Scientist: The target is an archaeal DNA-binding protein, and our nanobody covers a mostly helical surface with an adjoining loop.

Target sequence: MSEMTEEGEEGNASAYEKALEEARKERIAELQRRETLKQLLEPAAYERLANIRAASPQTYQQLASLVIYLYQNGQLRGKLSEEALQQLIGKIVSNRRETKITRISK

Starting nanobody: QVQLQESGGGLVQPGGSLRLSCTASESTSSIFVMGWYRQISGKERELVARISLIDDRIDYSDSVKGRFTITRDNTKNTVYLQMNSLKRGDTAVYYCNAGLVGGSGPKEIWGQGTQVTVSS

Folding the sequences together gives this model.
């Protein structure tokens, strides 16, 4: 909002430029992550992940993070199948239900 | 909040056997991997064995292959580590570890540890 205004202090301009740089870094990181995921997933699994990205960005972010985690910890042997991806989706969905139910009851 | 409880440690002679167990306090529905690490005195914590709850794939450190076996029982939210042919070099604190789905990404939890001492 007013961060685009020309105030008499360089601090406001620096904060704006910092925010722009952070947004660019996040965009670059996401593109790199998609390239990594393409290499880690069988074609059918990657296609399903792309559909999830369009339909549910929250589920996509959790799922993408989990696949990368499995790779980084040496738990992927070959590319992740669509069946294995479905099991990971199940764990994400179950976690949300358990968390949501706990909040409501309190 | 998921918590891990280890049991089964103790004192054993070389060549003996022990079975460790680790039970999750709640459903393992959010857990995607469980395993065992150990800390030998004066050394960093190291992987011993782990099992994926996604596809049941198992990883062992080279130092325990053929001697240790990890298994799980989904009905009890429990993983076991059968340790055979124990050596003095296996003396350590053994920690259960799990990877969970968290709200902002995967996270790890650790048990309190159980002492295994191999001594004549």
């Amino acid at each position: 909002m007013s961060e685009m205004t020309e105030e008499g202090e360089e601090g406001n301009a620096s904060a704006y430029e910092k925010a722009l740089e952070e947004a660019r870094k996040e965009r670059i990181a996401e593109l790199q992550r998609r390239e990594t995921l393409k290499q880690l997933l069988e074609p059918a699994a990657y296609e399903r992940l792309a559909n999830i990205r369009a339909a549910s960005p929250q589920t996509y972010q959790q799922l993408a993070s989990l696949v990368i985690y499995l790779y980084q910890n040496g738990q992927l042997r070959g590319k992740l199948s669509e069946e294995a991806l479905q099991q990971l989706i199940g764990k994400i969905v179950s976690n949300r239900r358990e968390t949501k139910i706990t909040r409501i009851s309190k | 909040q998921v918590q891990l409880q280890e049991s089964g440690g103790g004192l054993v002679q070389p060549g003996g056997s022990l079975r460790l167990s680790c039970t999750a306090s709640e459903s393992t529905s959010s857990i995607f991997v469980m395993g065992w690490y150990r800390q030998i005195s004066g050394k960093e914590r190291e992987l011993v064995a782990r099992i994926s709850l996604i596809d049941d794939r198992i990883d062992y450190s080279d130092s325990v292959k053929g001697r240790f076996t990890i298994t799980r029982d989904n009905t009890k939210n429990t993983v076991y580590l059968q340790m055979n042919s124990l050596k003095r070099g296996d003396t350590a604190v053994y920690y259960c570890n799990a990877g969970l789905v968290g709200g902002s990404g995967p996270k790890e939890i650790w048990g309190q540890g159980t002492q295994v001492t191999v001594s004549s």

Colleague: That surface mixes leucines and a tyrosine with polar and charged side chains. Every structure and binding outcome here comes from computation, not experiment. Numbering runs sequentially along each chain, without an antibody scheme.

Scientist: Take F32P, in the nanobody's CDR1. F32 rests against target L66, Y69 and L70. Is it an improvement?

Colleague: No, a predicted regression, with no reliable pose. Proline probably cannot cover that hydrophobic patch, and it constrains the backbone.

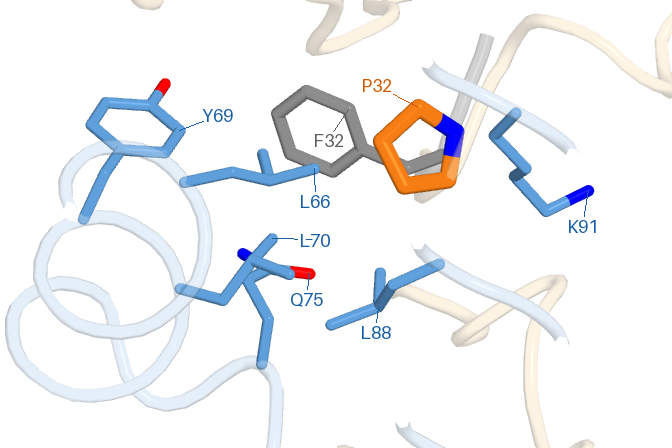
F32P near target L66, Y69 and L70, with old side chains gray, new ones orange and target residues blue. Throughout, dashed lines are the polar contacts of just the one model drawn; some don't hold up in repeat predictions, and the text doesn't count them.

Scientist: How does S29W/I54Q/G103K/P106E rank against the start? S29 hydrogen-bonds to target E98, I54 contacts L88 and K91, G103 grazes Q62 and N95, and P106 lies on S65, L66 and Y69.

Colleague: Below it, with no dependable pose predicted. Making nonpolar contacts polar may cost binding, but no single mutation can be blamed.

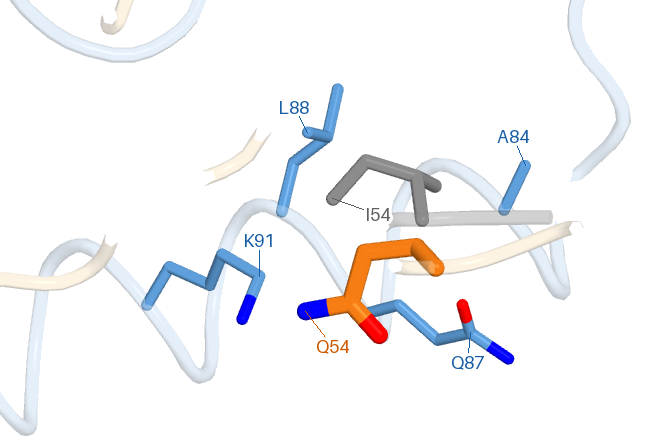
I54Q overlaid on the earlier pose, near target L88 and K91.

Scientist: Does S29Y alone, replacing that partner of target E98, hurt or help?

Colleague: It is predicted to hurt, and the pose is uncertain. A bulky ring may fit this polar spot poorly.

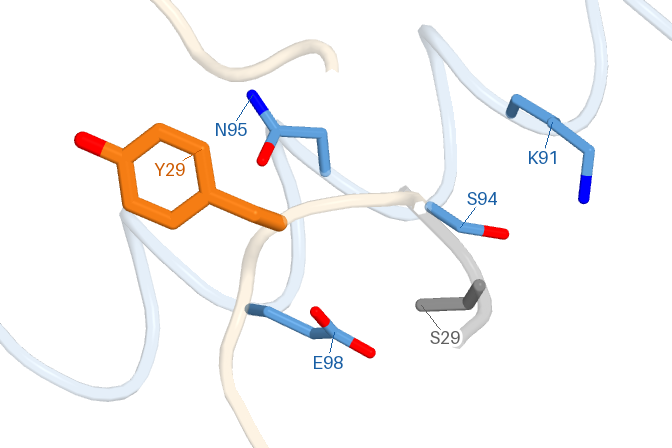
S29Y overlaid on the earlier pose, near target N95 and E98.

Scientist: Would I31V/I54V/V101Q/P106I tighten or loosen the grip? I31 makes a backbone hydrogen bond with target K91, V101 contacts K91, I92 and N95, and I54 and P106 sit as before.

Colleague: Loosen it, by prediction. No convincing pose emerges to show why, so we keep the starting design.

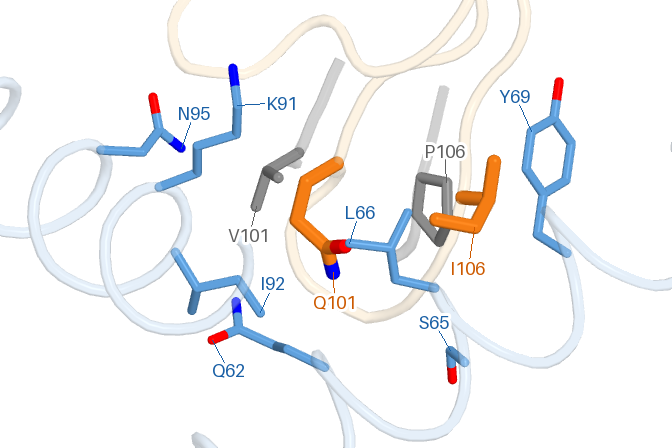
V101Q and P106I near target L66, Y69, I92 and N95.

Scientist: Is I54Y expected to increase affinity? That CDR2 isoleucine leans on target L88 and K91.

Colleague: Yes, a large increase is expected, making this the current lead. Y54 keeps L88 and reaches L70 and L80, so the ring probably fills a hydrophobic pocket more completely. Nanobody F32 gains target K91, while nanobody R50 loses its bond to the target's N73 backbone.

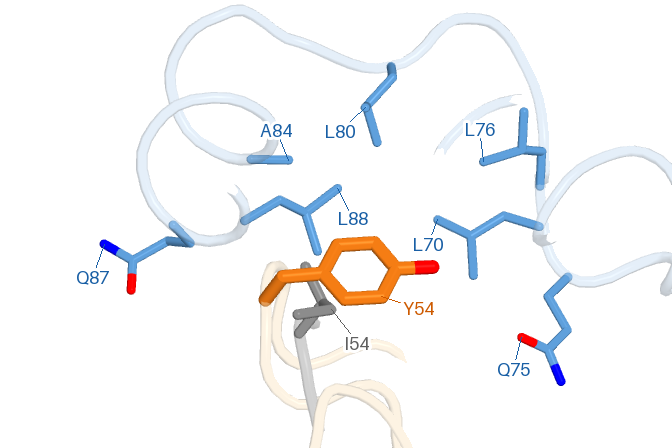
I54Y among target L70, L80 and L88.

Scientist: What's the verdict on G103S in CDR3, where glycine only skims target Q62?

Colleague: Indifferent: no real change is predicted. Serine merely brushes Q62 and N95, probably too lightly to matter. We don't keep it.

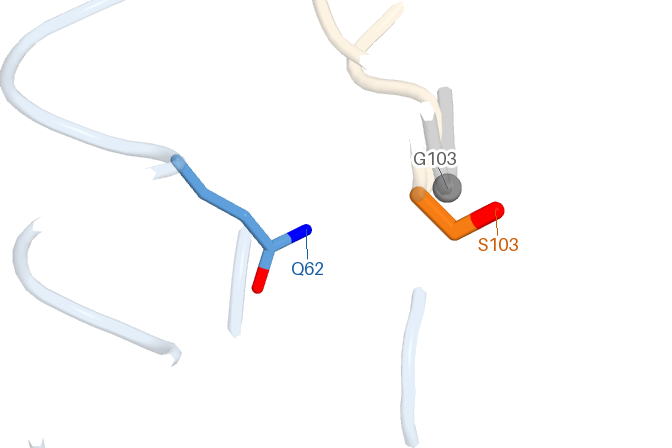
G103S beside target Q62.

Scientist: Nanobody D55 hardly reaches target A84. Does D55F improve binding?

Colleague: No, the prediction is a regression. F55 contacts target L70, L76 and L88, but the pose shifts. Nanobody Y54 loses L70, and I31 and F32 lose K91. Despite gains elsewhere, the neighboring rings seem to compete for one pocket.

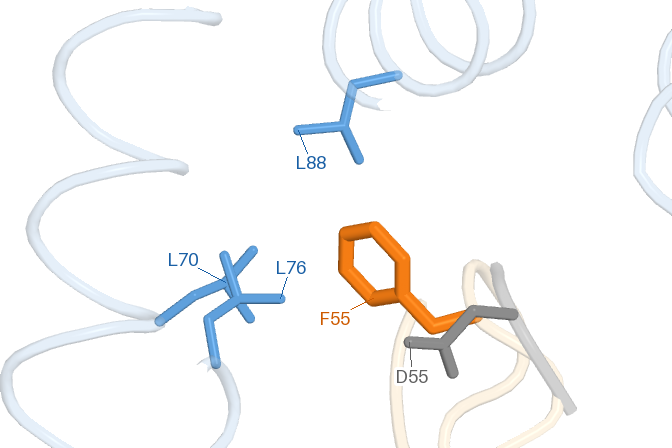
D55F near target L70, L76 and L88, with the old binder overlaid on the new pose.

Scientist: Where does S29D rank, replacing the serine bonded to target E98?

Colleague: Level with the current lead in the predictions, so it isn't adopted. D29 makes backbone hydrogen bonds with target K91 and E98. A small polar residue seems tolerable where tyrosine wasn't.

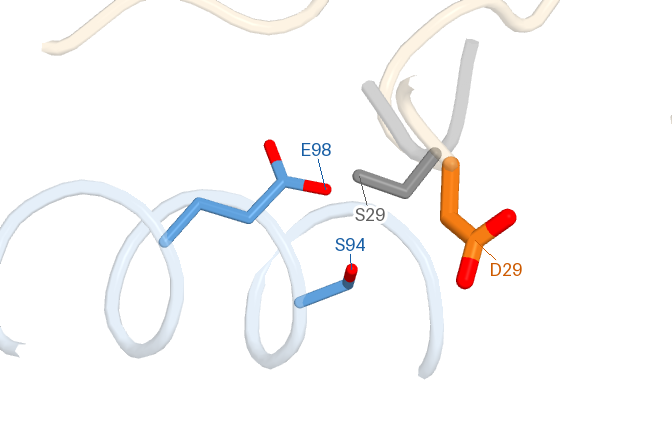
S29D near target S94 and E98.

Scientist: F32 now touches target L66, Y69, L70 and K91. Does F32Y hurt or help?

Colleague: It hurts predicted binding. Y32 keeps L66 and L70 but loses Y69 and K91. The added hydroxyl may keep the ring from settling into this largely nonpolar site.

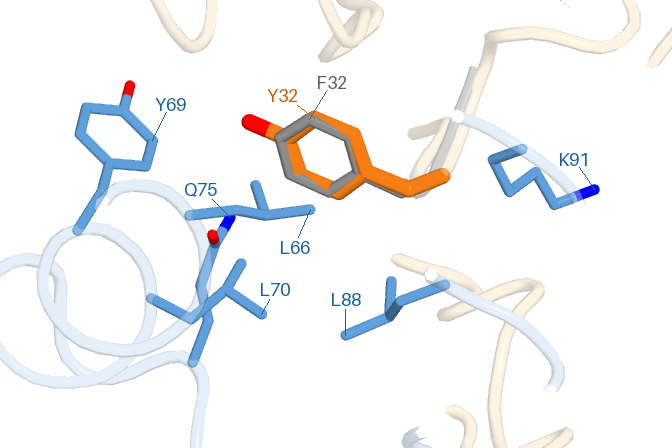
F32Y near target L66, Y69, L70 and K91.

Scientist: Would F32T/L53I/D55G/G103Q tighten the grip? Besides F32 on its patch, these residues only graze the target: L53 at K91, D55 at A84 and G103 at Q62.

Colleague: It should loosen greatly, according to the prediction. In a different pose, T32 hydrogen-bonds to target Q72, and the other new residues make no lasting contact. Losing the phenylalanine is a plausible cause, though not isolated here.

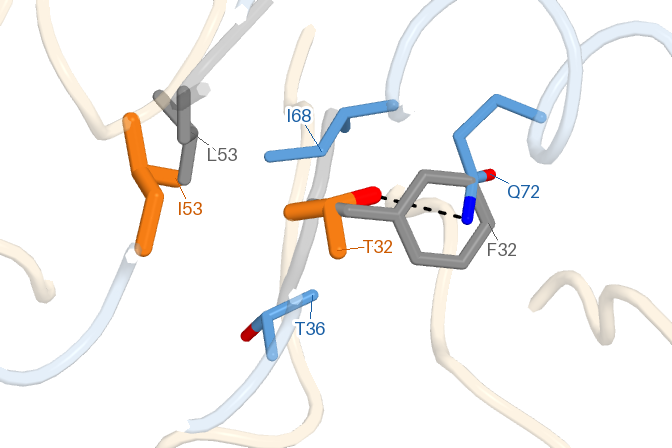
F32T and L53I with target T36, I68 and Q72, the old binder overlaid on the new pose.

Scientist: Should S27I/S29L/Y54F/R57Y increase affinity? S27 skims target E98, S29 bonds to it, and Y54 sits among the leucines. R57 lies against target R77 and bonds to the Q75 backbone.

Colleague: No, a large decrease is expected, without a trustworthy pose. Several polar groups disappear together, so we can't say whether Y54's hydroxyl matters.

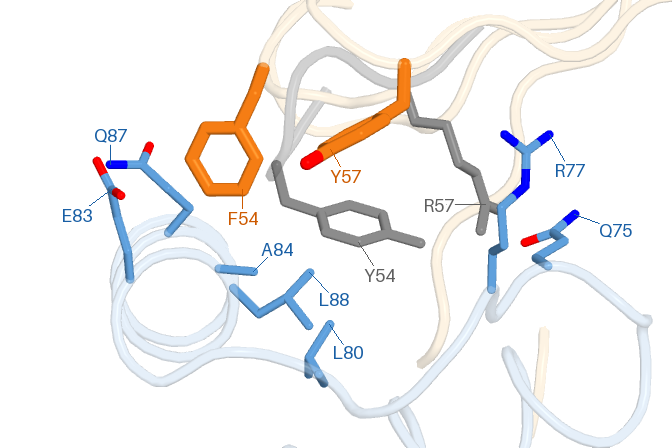
Y54F and R57Y overlaid on the earlier pose, near target Q75, R77, L80 and L88.

Scientist: And the verdict on I31T? I31 has that backbone bond with target K91.

Colleague: No real change in predicted binding, so the current lead stays. T31 keeps the bond, which presumably depends little on the side chain, though nanobody F32 loses K91.

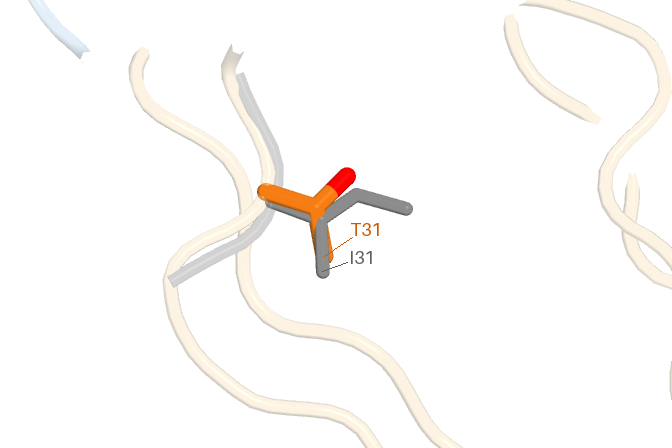
I31T, with no target residue close enough to draw.

Scientist: Is S30R/R57W/G102T/G103S an improvement? S30 contacts target N95, and R57 engages Q75 and R77. Both glycines brush Q62, and G102 also brushes N95.

Colleague: Yes, a predicted improvement, and it becomes the current lead. R30 lies along target S94, N95 and E98, and both R30 and S103 hydrogen-bond to N95. W57 rests on Q75 and R77, while T102 stays peripheral. Tryptophan may suit target R77 better than another positive charge does, but this step can't apportion credit.

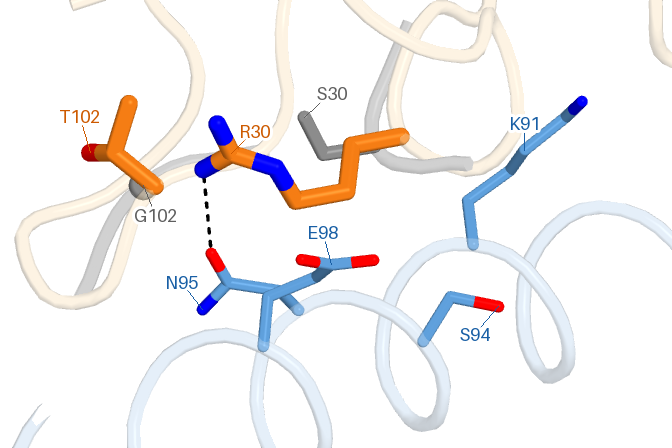
S30R and G102T near target S94, N95 and E98.

Scientist: How does V33I/V101L/S103V/P106A rank? V33 grazes target Q75, V101 contacts K91, I92 and N95, S103 bonds to N95, and P106 covers L66 and Y69.

Colleague: Far below the current lead, with no credible pose predicted. Valine cannot make serine's side-chain hydrogen bond, and the other swaps may disturb packing, but their effects are entangled.

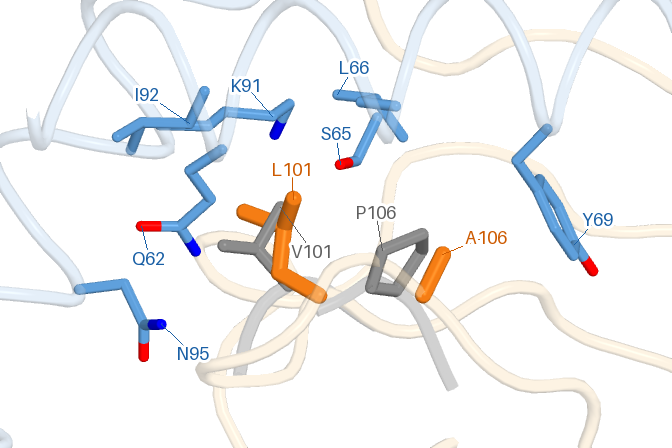
V101L and P106A near target L66, Y69, I92 and N95.

Scientist: Does P106L alone hurt or help, at that contact with target L66 and Y69?

Colleague: It hurts badly in the prediction. L106 touches the same residues, and nanobody R50 loses a bond to the target's G74 backbone. That hardly explains so large a drop; proline's rigidity may hold CDR3 in shape.

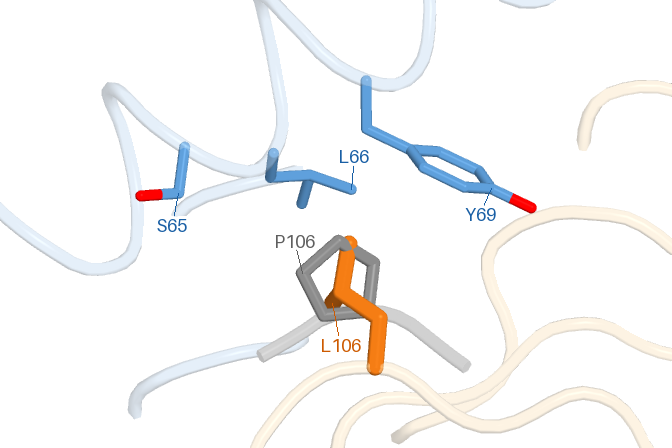
P106L near target S65, L66 and Y69.

Scientist: Would I31H/R50T/L53K/I58Y tighten or loosen the grip? I31 bonds with target K91, which L53 skims. R50 contacts Q75 and bonds to the N73 and G74 backbone, while I58 has no persistent partner.

Colleague: The modelled grip loosens sharply, and the pose is unresolved. Threonine probably can't reach the loop as arginine does, and K53 could repel target K91, but neither is tested alone.

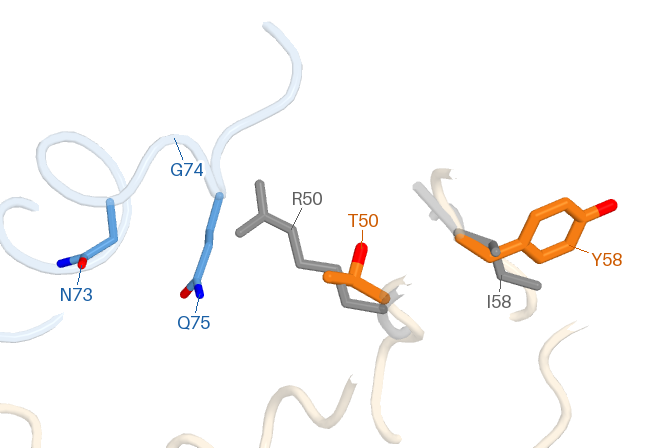
R50T and I58Y overlaid on the earlier pose, near target N73, G74 and Q75.

Scientist: Is R30G expected to increase affinity? R30 spans target S94, N95 and E98, with a hydrogen bond to N95.

Colleague: Yes, an increase is expected, and this is now the current lead. G30 only brushes target K91, and nanobody V101 loses that residue. However, nanobody D55 settles against target A84 and W57 bonds to the Q75 backbone, even as R50 nears the like-charged R77. Glycine may let CDR1 relax so that CDR2 seats better.

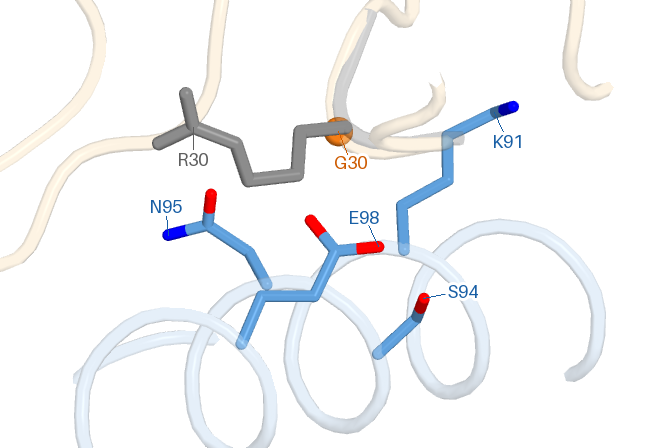
R30G near target K91, S94, N95 and E98.

Scientist: What's the verdict on T28N/I31V/Y54I/W57G? T28 bonds to target E98, and I31 to K91. Y54 contacts L70, L80 and L88, W57 covers Q75 and R77, and both bond to the Q75 backbone.

Colleague: Unfavorable: much weaker predicted binding. N28 merely grazes target K91, while V31 keeps its bond. I54 sits against A84, Q87, L88 and K91, giving up L70 and L80, and G57 makes only a backbone bond with R77. Losing the aromatics probably matters, consistent with the earlier gain from I54Y alone.

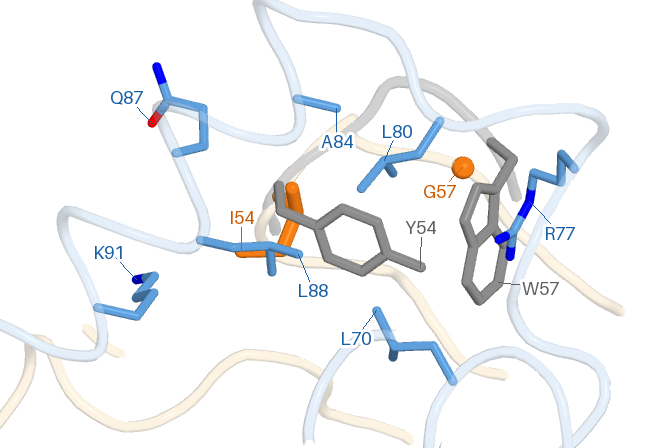
Y54I and W57G near target L70, R77, L80 and L88.

Scientist: Which design is best overall?

Colleague: The one carrying S30G/I54Y/R57W/G102T/G103S. It is predicted to bind far better than the start, with a confidently modelled interface.

Final nanobody: QVQLQESGGGLVQPGGSLRLSCTASESTSGIFVMGWYRQISGKERELVARISLYDDWIDYSDSVKGRFTITRDNTKNTVYLQMNSLKRGDTAVYYCNAGLVTSSGPKEIWGQGTQVTVSS

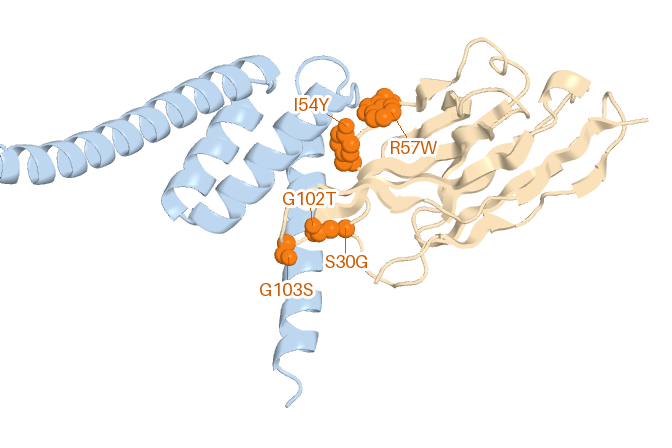
The final complex, target pale blue and binder pale orange, with side chains that differ from the start as orange spheres.

Scientist: So what does this target want from a binder?

Colleague: The predictions favor aromatic cover for its hydrophobic surface: nanobody F32 on target L66, Y69 and L70, and Y54 among L70, L80 and L88. They also favor proline at binder position 106, and glycine over arginine at 30.

At the target's loop, the best model uses nanobody W57 against Q75 and R77, D59 in a salt bridge with R77, and R50 bonded to the G74 backbone. Along the helix, nanobody V101 meets target I92, T28 bonds to E98, and I31 and L53 make backbone bonds with K91. None of these nanobody residues except I31 is tested alone.

The predictions argue against a bulky ring at binder position 29, a competing ring at 55, and replacing F32 even with tyrosine. Extra contacts at one position seem to help only if the rest of the interface stays seated.